Engineer: The target is a TusA family sulfurtransferase from Rhodospirillales, possibly one domain of the protein: MGDTTVLDVKGLGCPVPILRANRAVKEMIPGDTLEILATDSDAPQDFEIFCDNTGHRYLGCEKQDDVFVIRLEIVT

The starting design is an antibody Fv: VH: QVQLVESGGGVVQPGRSLRLSCAASGFTVSKHNMHWVRQAPGKGLEWVAIIWPDGSNKYYADSVKGRFTISRDNSKNTLHLQMNSLRAEDTAIYYCARMPSFLGLFKLGDPKDVWGQGTTVTVSS VL: QSVLTQPPSVSEAPRQRVTISCSGSSSEFEDYAINWYQQFPGKAPKLLIYYDDFRYSGVSDRFSGSKSGTSASLAISGLQSEDEAYYYCAAWVSSIKISVFGGGTKLTVL

Computed backbone of the complex, before any changes:
Amino acid sequence: MGDTTVLDVKGLGCPVPILRANRAVKEMIPGDTLEILATDSDAPQDFEIFCDNTGHRYLGCEKQDDVFVIRLEIVT
Amino acid sequence: QVQLVESGGGVVQPGRSLRLSCAASGFTVSKHNMHWVRQAPGKGLEWVAIIWPDGSNKYYADSVKGRFTISRDNSKNTLHLQMNSLRAEDTAIYYCARMPSFLGLFKLGDPKDVWGQGTTVTVSS
Amino acid sequence: QSVLTQPPSVSEAPRQRVTISCSGSSSEFEDYAINWYQQFPGKAPKLLIYYDDFRYSGVSDRFSGSKSGTSASLAISGLQSEDEAYYYCAAWVSSIKISVFGGGTKLTVL
């Protein structure tokens, strides 16, 4: 149903991952998933705050090796 | 109620020193990036310095590097700016300002949501 | 040359819409988080917009931000006489560890 877009922000720190995610979600539609690949240890919390501020749904975070895989669902 | 109040401004001769203080109420300064920003008469805003919550990360505008020191006294909940070797160009209103802690996105001192009303420093001979 | 460039002044009639631009010459401008401040004469600045287009708590929805390429904009709709003020864009430049303000724009409501 919804599509998944991958945002690769490995090696990048605040505020760049959030700024690029904010741009990406504007090209997506409700029900789509944004998957963020990040290495900044603060990224999981930053994206929870991002979802709180935007109303998008935080789906969770997995750590695969040294990479955080963060997912959120587009809501409007 | 969240508030910042600056003090310690005055008129001094070039080459002298001055120490500004910023008293915070309603929040804990050590949990925020804290800034000094100045504004010369009739001019725009100029960022001066930042101190991070850990207290060891401090950064300065090139115009004040080596002359100004930002610091914080956690026991008094105050921010300070030690200004040495003052020049006429340092004449300005000095504001202290807070970055909101709930916006963890701005760890490097970006938005400033609470400002004091400023304290005036005049450097003249 | 300033890192952030703003027009010195803009003007527009009451109830209309105005935009204030903020542009950078650096290729890294797209990765700056642009904030906007309002300042009345003799008063401290007030945060309006952060991270390009997030509205700060309590700020009227007549204010909005946007960013595209090397330019960012503050838009003010339904202009009122009390919107007459100076407006500053600002950013943190991570590569050199500084915070910068644009030169400021005086808004006049005619």

How does it sit?

Analyst: Every structure and outcome here is a computational estimate, and none is measured. Numbering is sequential along each chain; H: and L: mark the binder's heavy and light chains, and unprefixed residues are the target's.

The site is mostly helical. In CDR-L1, L:E30 makes a backbone hydrogen bond with R23, L:D31 touches V16 and forms a salt bridge with R20, and L:A33 rests on P15. In CDR-L2, L:Y51 covers P15, I18 and L19, L:D53 engages N22 and K26, and L:F54 lies against N22, F50, N53 and T54. In CDR-H3, H:L105 meets I18 and H:K107 pairs with D42.

Engineer: Should I prioritize L:Y51D when choosing which binders to make?

Analyst: No, predicted binding falls. The tyrosine covers the nonpolar P15, I18 and L19, while the aspartate variant has no reliable pose. A short, charged side chain is probably a poor partner for that greasy patch.

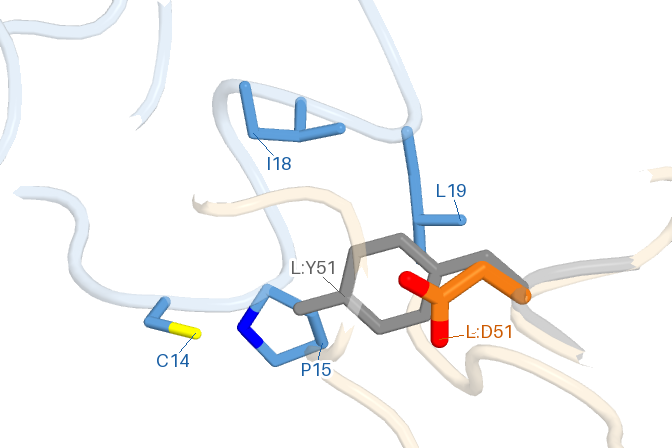
L:Y51D overlaid on the earlier pose near C14, P15, I18 and L19, with the old side chain gray, the new one orange and target residues blue. These views use one predicted model apiece and draw its polar contacts as dashes; the discussion ignores those that don't recur across predictions.

Engineer: Would L:D53P make the binder better?

Analyst: Probably not; it looks worse in the prediction. The aspartate hydrogen-bonds to N22 and forms a salt bridge with K26. Proline's side chain can do neither, and the variant's placement becomes uncertain.

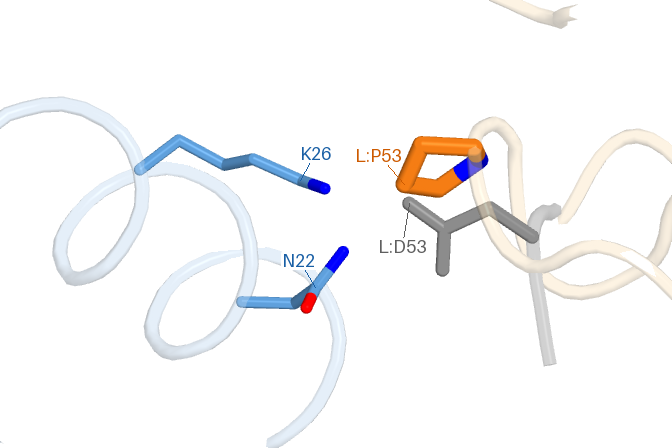
L:D53P beside the target's N22 and K26.

Engineer: True or false: the L:D53K variant binds less tightly than the running best.

Analyst: True, it is predicted to bind less tightly, and no dependable pose emerges. Lysine replaces the negative partner of K26 with a like charge, which may add repulsion to the loss of the salt bridge.

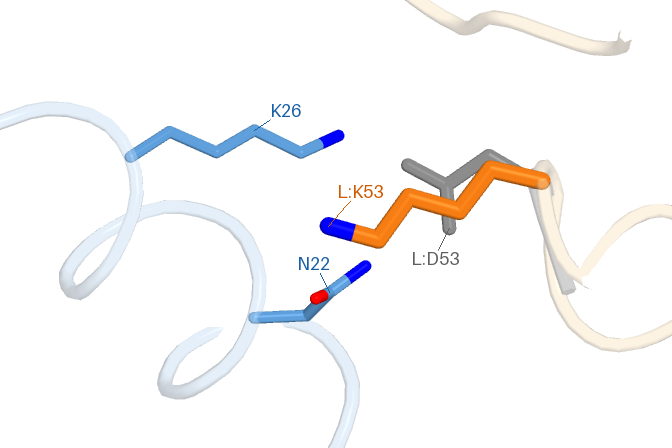
L:D53K overlaid on the earlier pose near N22 and K26.

Engineer: Does the L:D53T variant gain or lose affinity?

Analyst: It loses predicted affinity, with no trustworthy pose. Threonine can form hydrogen bonds but has no charge to offer K26, so being small and polar seems insufficient here.

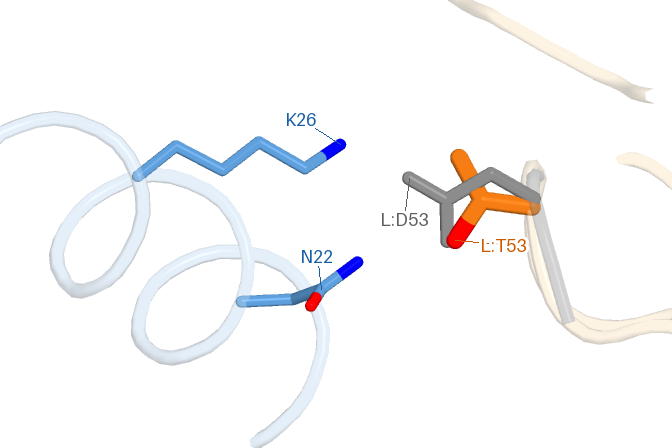
L:D53T overlaid on the earlier pose near N22 and K26.

Engineer: Would ordering L:Y32E+L:F54N give me a better binder than I have now?

Analyst: No, a worse one is expected. L:Y32 only grazes L19, whereas L:F54 spreads over N22, F50, N53 and T54. Losing that ring is a plausible cause, but the changes come together and the variant cannot be placed with confidence, so neither can be singled out.

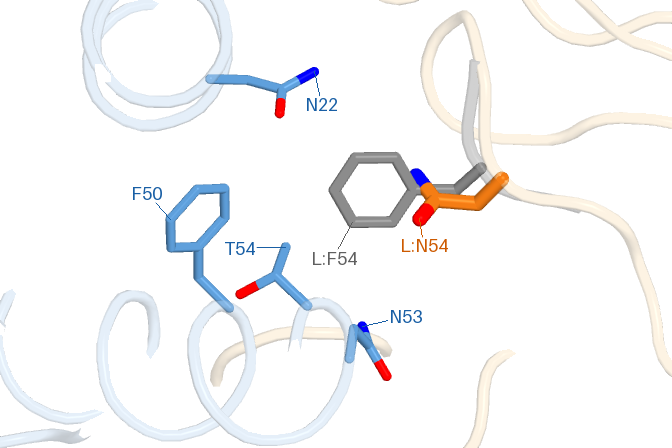
L:F54N overlaid on the earlier pose near N22, F50, N53 and T54.

Engineer: Tell me plainly whether L:F54V helps or harms binding.

Analyst: It harms predicted binding and leaves the pose unresolved. Valine is still nonpolar, but probably lacks the reach and flat face with which phenylalanine spans N22, F50 and their neighbours.

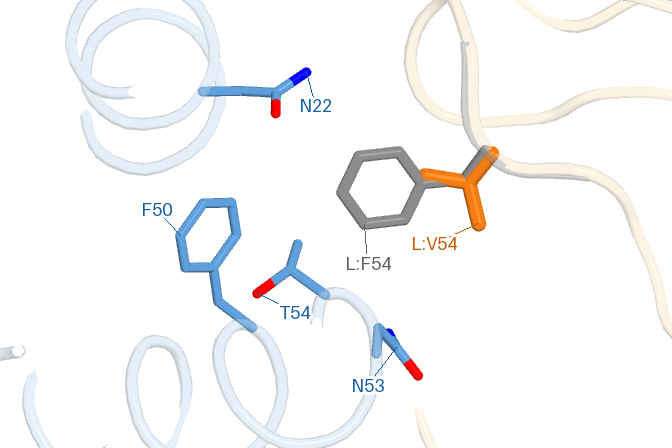
L:F54V overlaid on the earlier pose near N22, F50, N53 and T54.

Engineer: Should I prioritize L:D53Y?

Analyst: No, computed binding falls, without a convincing pose. Tyrosine offers bulk and a hydroxyl in place of the carboxylate that engages N22 and K26. Like proline, lysine and threonine, it removes the negative charge, the simplest explanation for their shared result.

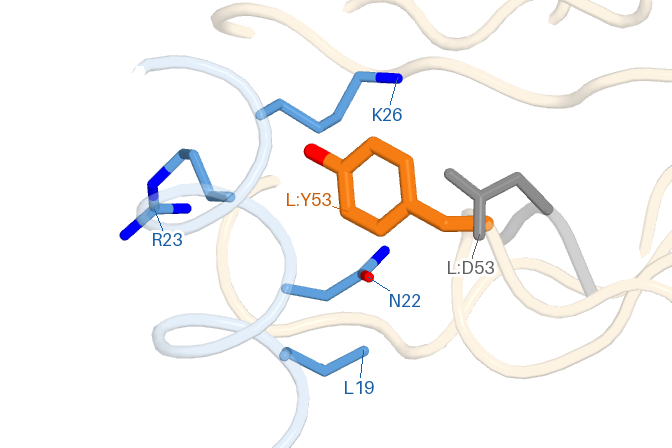
L:D53Y with the target's L19, N22, R23 and K26.

Engineer: Would L:Y51M+L:F54I improve the binder?

Analyst: Probably not; the prediction is worse and the pose unclear. Both side chains stay hydrophobic, but the rings over the I18 and F50 patches are gone. Shape may matter as well as greasiness, though the effects cannot be separated.

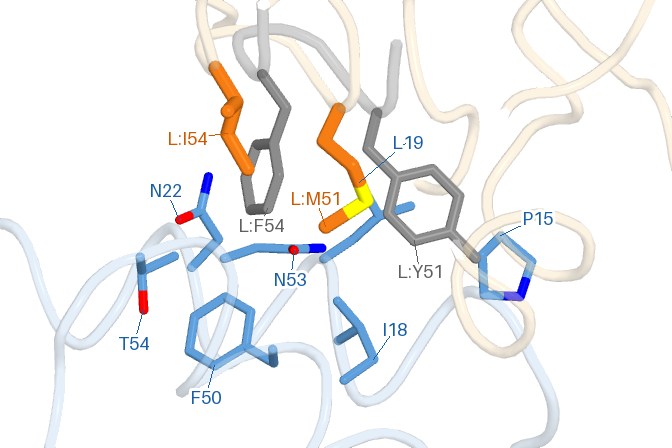
L:Y51M+L:F54I with P15, I18, L19, N22, F50, N53 and T54.

Engineer: True or false: H:L105S binds less tightly than the running best.

Analyst: False; it is predicted to bind more tightly. Leucine's contact with I18 gives way to a hydrogen bond from serine to D42, and H:L108 now settles against C14 and P15. The smaller, polar residue may let the loop seat better. This variant becomes the running best.

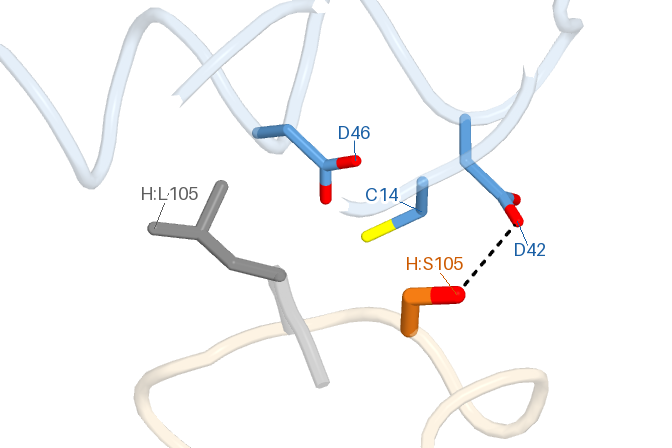
H:L105S near C14, D42 and D46, with the old binder overlaid on the new pose.

Engineer: Does H:K107R+L:E30K gain or lose affinity against that design?

Analyst: It loses a great deal of predicted affinity, and no credible pose remains. In the running best, H:K107 pairs with D42, while L:E30 lies against R23 with both a salt bridge and a backbone hydrogen bond. Arginine keeps the first charge, but lysine reverses the second. Repulsion from R23 is a reasonable suspect, although neither change is tested alone.

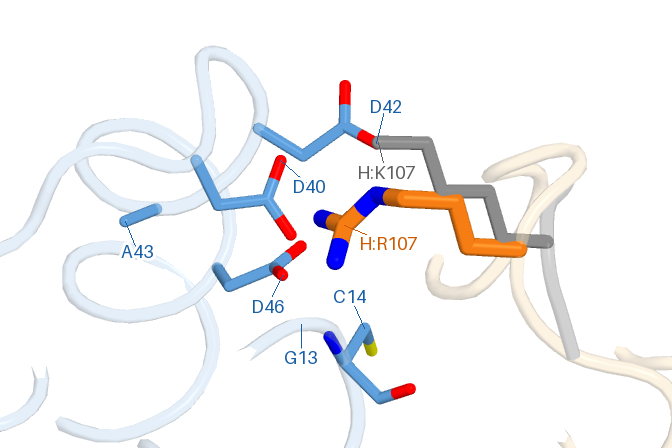
H:K107R overlaid on the earlier pose near G13, C14, D40, D42, A43 and D46.

Engineer: Would ordering L:Y32L get me a better binder?

Analyst: No, an equivalent one, by the prediction. Tyrosine and leucine each just brush L19, which suggests the ring contributes little. The salt bridge from L:E30 to R23 also disappears without evident cost. The change is not carried forward.

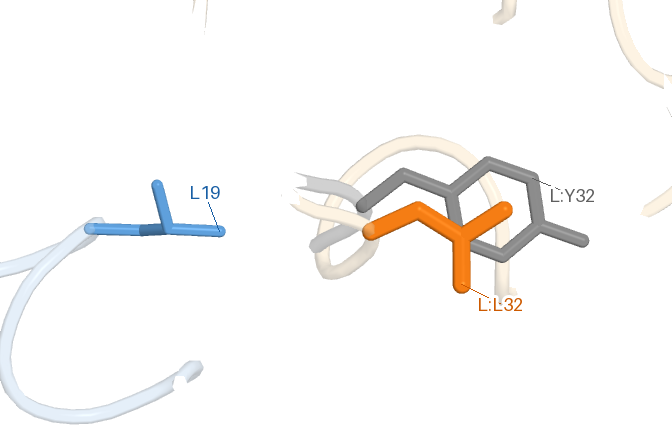
L:Y32L beside the target's L19.

Engineer: Does H:G104R help or harm?

Analyst: It helps predicted binding. Glycine hardly reaches D46 and I49, whereas arginine lies along D42, forms salt bridges with D42 and D46, and makes a backbone hydrogen bond with D46. A long, positive side chain seems well suited to this acidic patch.

Its neighbours adjust: H:K107 gives up its D42 salt bridge, H:L108 leaves C14 and P15, and H:F102 moves against C14. The running best is now H:G104R+H:L105S.

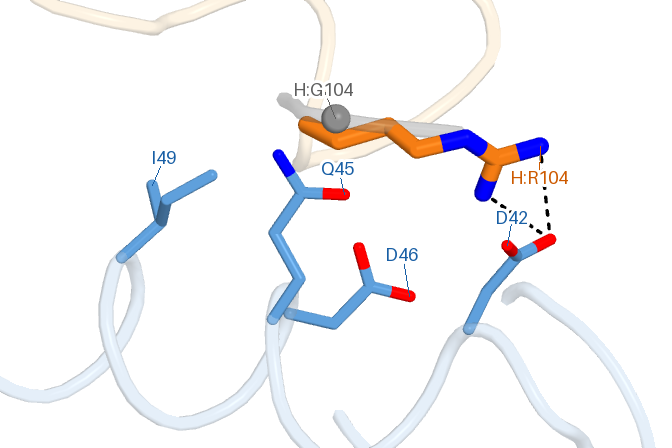
H:G104R with the target's D42, Q45, D46 and I49.

Engineer: Should I put H:S101K+H:L103V high on my list?

Analyst: No, predicted binding falls sharply. H:S101 skims C14 and H:L103 nestles against I18, I49 and F50, but neither replacement keeps a stable contact. The pose shifts, with H:F102 leaving C14 and H:L108 returning to C14 and P15. Valine may be too short for that hydrophobic patch, though the lysine could also be responsible.

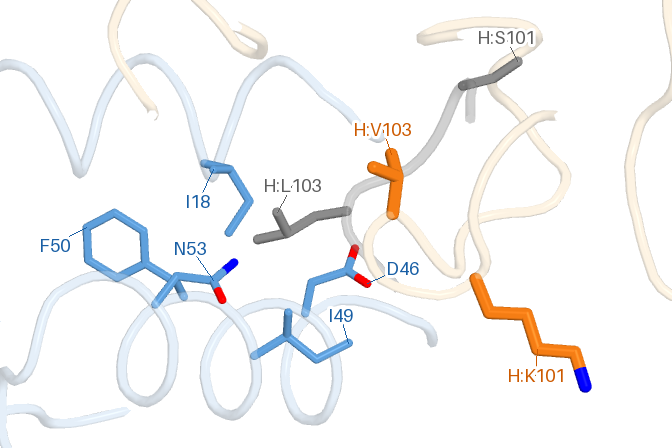
H:S101K+H:L103V with I18, D46, I49, F50 and N53.

Engineer: Would H:K107N make the binder better?

Analyst: Probably not; it is modelled as worse. The lysine now lies against Q45 and I49, while asparagine makes only a glancing contact with C14. The pose moves, H:F102 loses C14, and H:R104 loses its packing and salt bridge with D42. Lysine's long side chain may help hold the loop in place even without a salt bridge of its own.

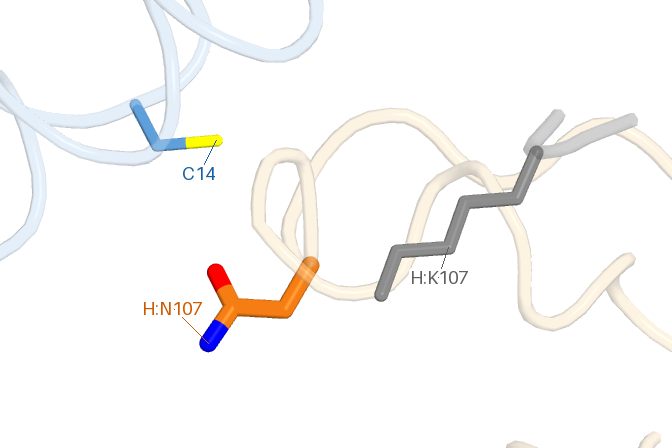
H:K107N near C14, with the old binder overlaid on the new pose.

Engineer: True or false: H:L103F+H:D110N binds less tightly than the running best.

Analyst: False; it is predicted to bind far more tightly, and both changes are kept. Phenylalanine retains leucine's contacts with I18, I49 and F50 and extends to D46 and N53. H:F102 gains contact with D42, H:R104 with Q45, and L:Y51 with L19.

The larger ring plausibly fills the patch better. H:110 has no lasting target contact as either residue, but removing its charge could act indirectly, so the credit belongs to the pair.

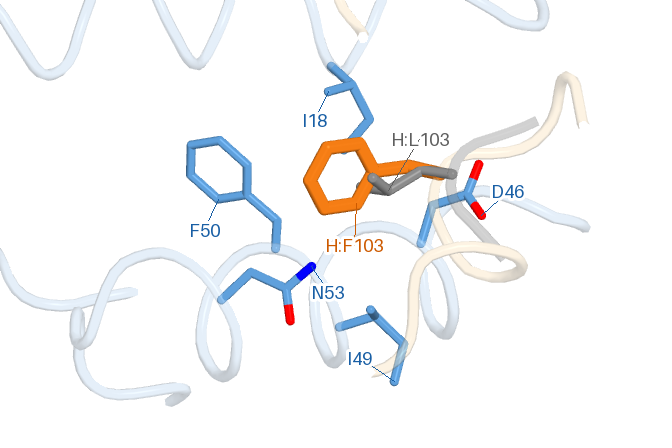
H:L103F with the target's I18, D46, I49, F50 and N53.

Engineer: Which design comes out best overall?

Analyst: The one carrying H:L103F+H:G104R+H:L105S+H:D110N, with the light chain unchanged. Its predicted binding is far better than the start's, and its interface is modelled with confidence: VH: QVQLVESGGGVVQPGRSLRLSCAASGFTVSKHNMHWVRQAPGKGLEWVAIIWPDGSNKYYADSVKGRFTISRDNSKNTLHLQMNSLRAEDTAIYYCARMPSFFRSFKLGNPKDVWGQGTTVTVSS VL: QSVLTQPPSVSEAPRQRVTISCSGSSSEFEDYAINWYQQFPGKAPKLLIYYDDFRYSGVSDRFSGSKSGTSASLAISGLQSEDEAYYYCAAWVSSIKISVFGGGTKLTVL

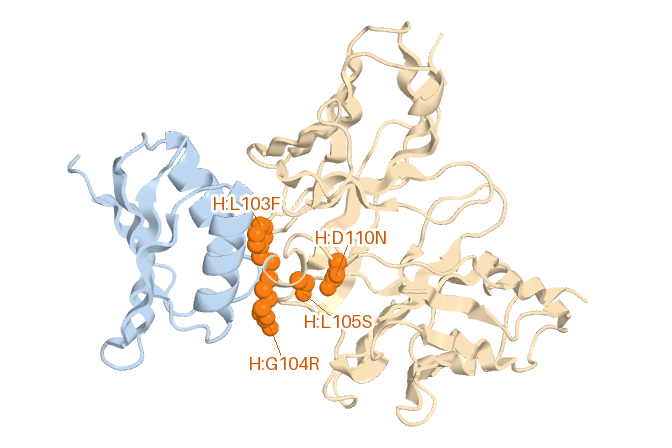
The whole final complex, with the target pale blue, the binder pale orange and side chains that differ from the start as orange spheres.

Engineer: What does this target want from a binder?

Analyst: The predictions favor aromatic rings over its nonpolar patches: L:Y51 on P15, I18 and L19, L:F54 on N22, F50 and T54, and H:F103, introduced alongside H:N110, on I18, I49 and F50.

They also favor matched charges. The acidic D42 and D46 suit arginine at H:104. On the basic side, K26 suits aspartate at L:53, and L:D31 pairs with R20 and R23 in the final model. Within CDR-H3, lysine is preferred to asparagine at H:107 and serine to leucine at H:105, although the serine's hydrogen bond is not among the final contacts. The peripheral L:32 accepts either tyrosine or leucine.

The predictions argue against removing the L:D53 charge, trading the CDR-L2 rings for smaller or charged side chains, and shortening H:K107. More tentatively, since the evidence comes from paired changes, they disfavor shrinking H:103 or placing a positive charge at L:30, next to R23.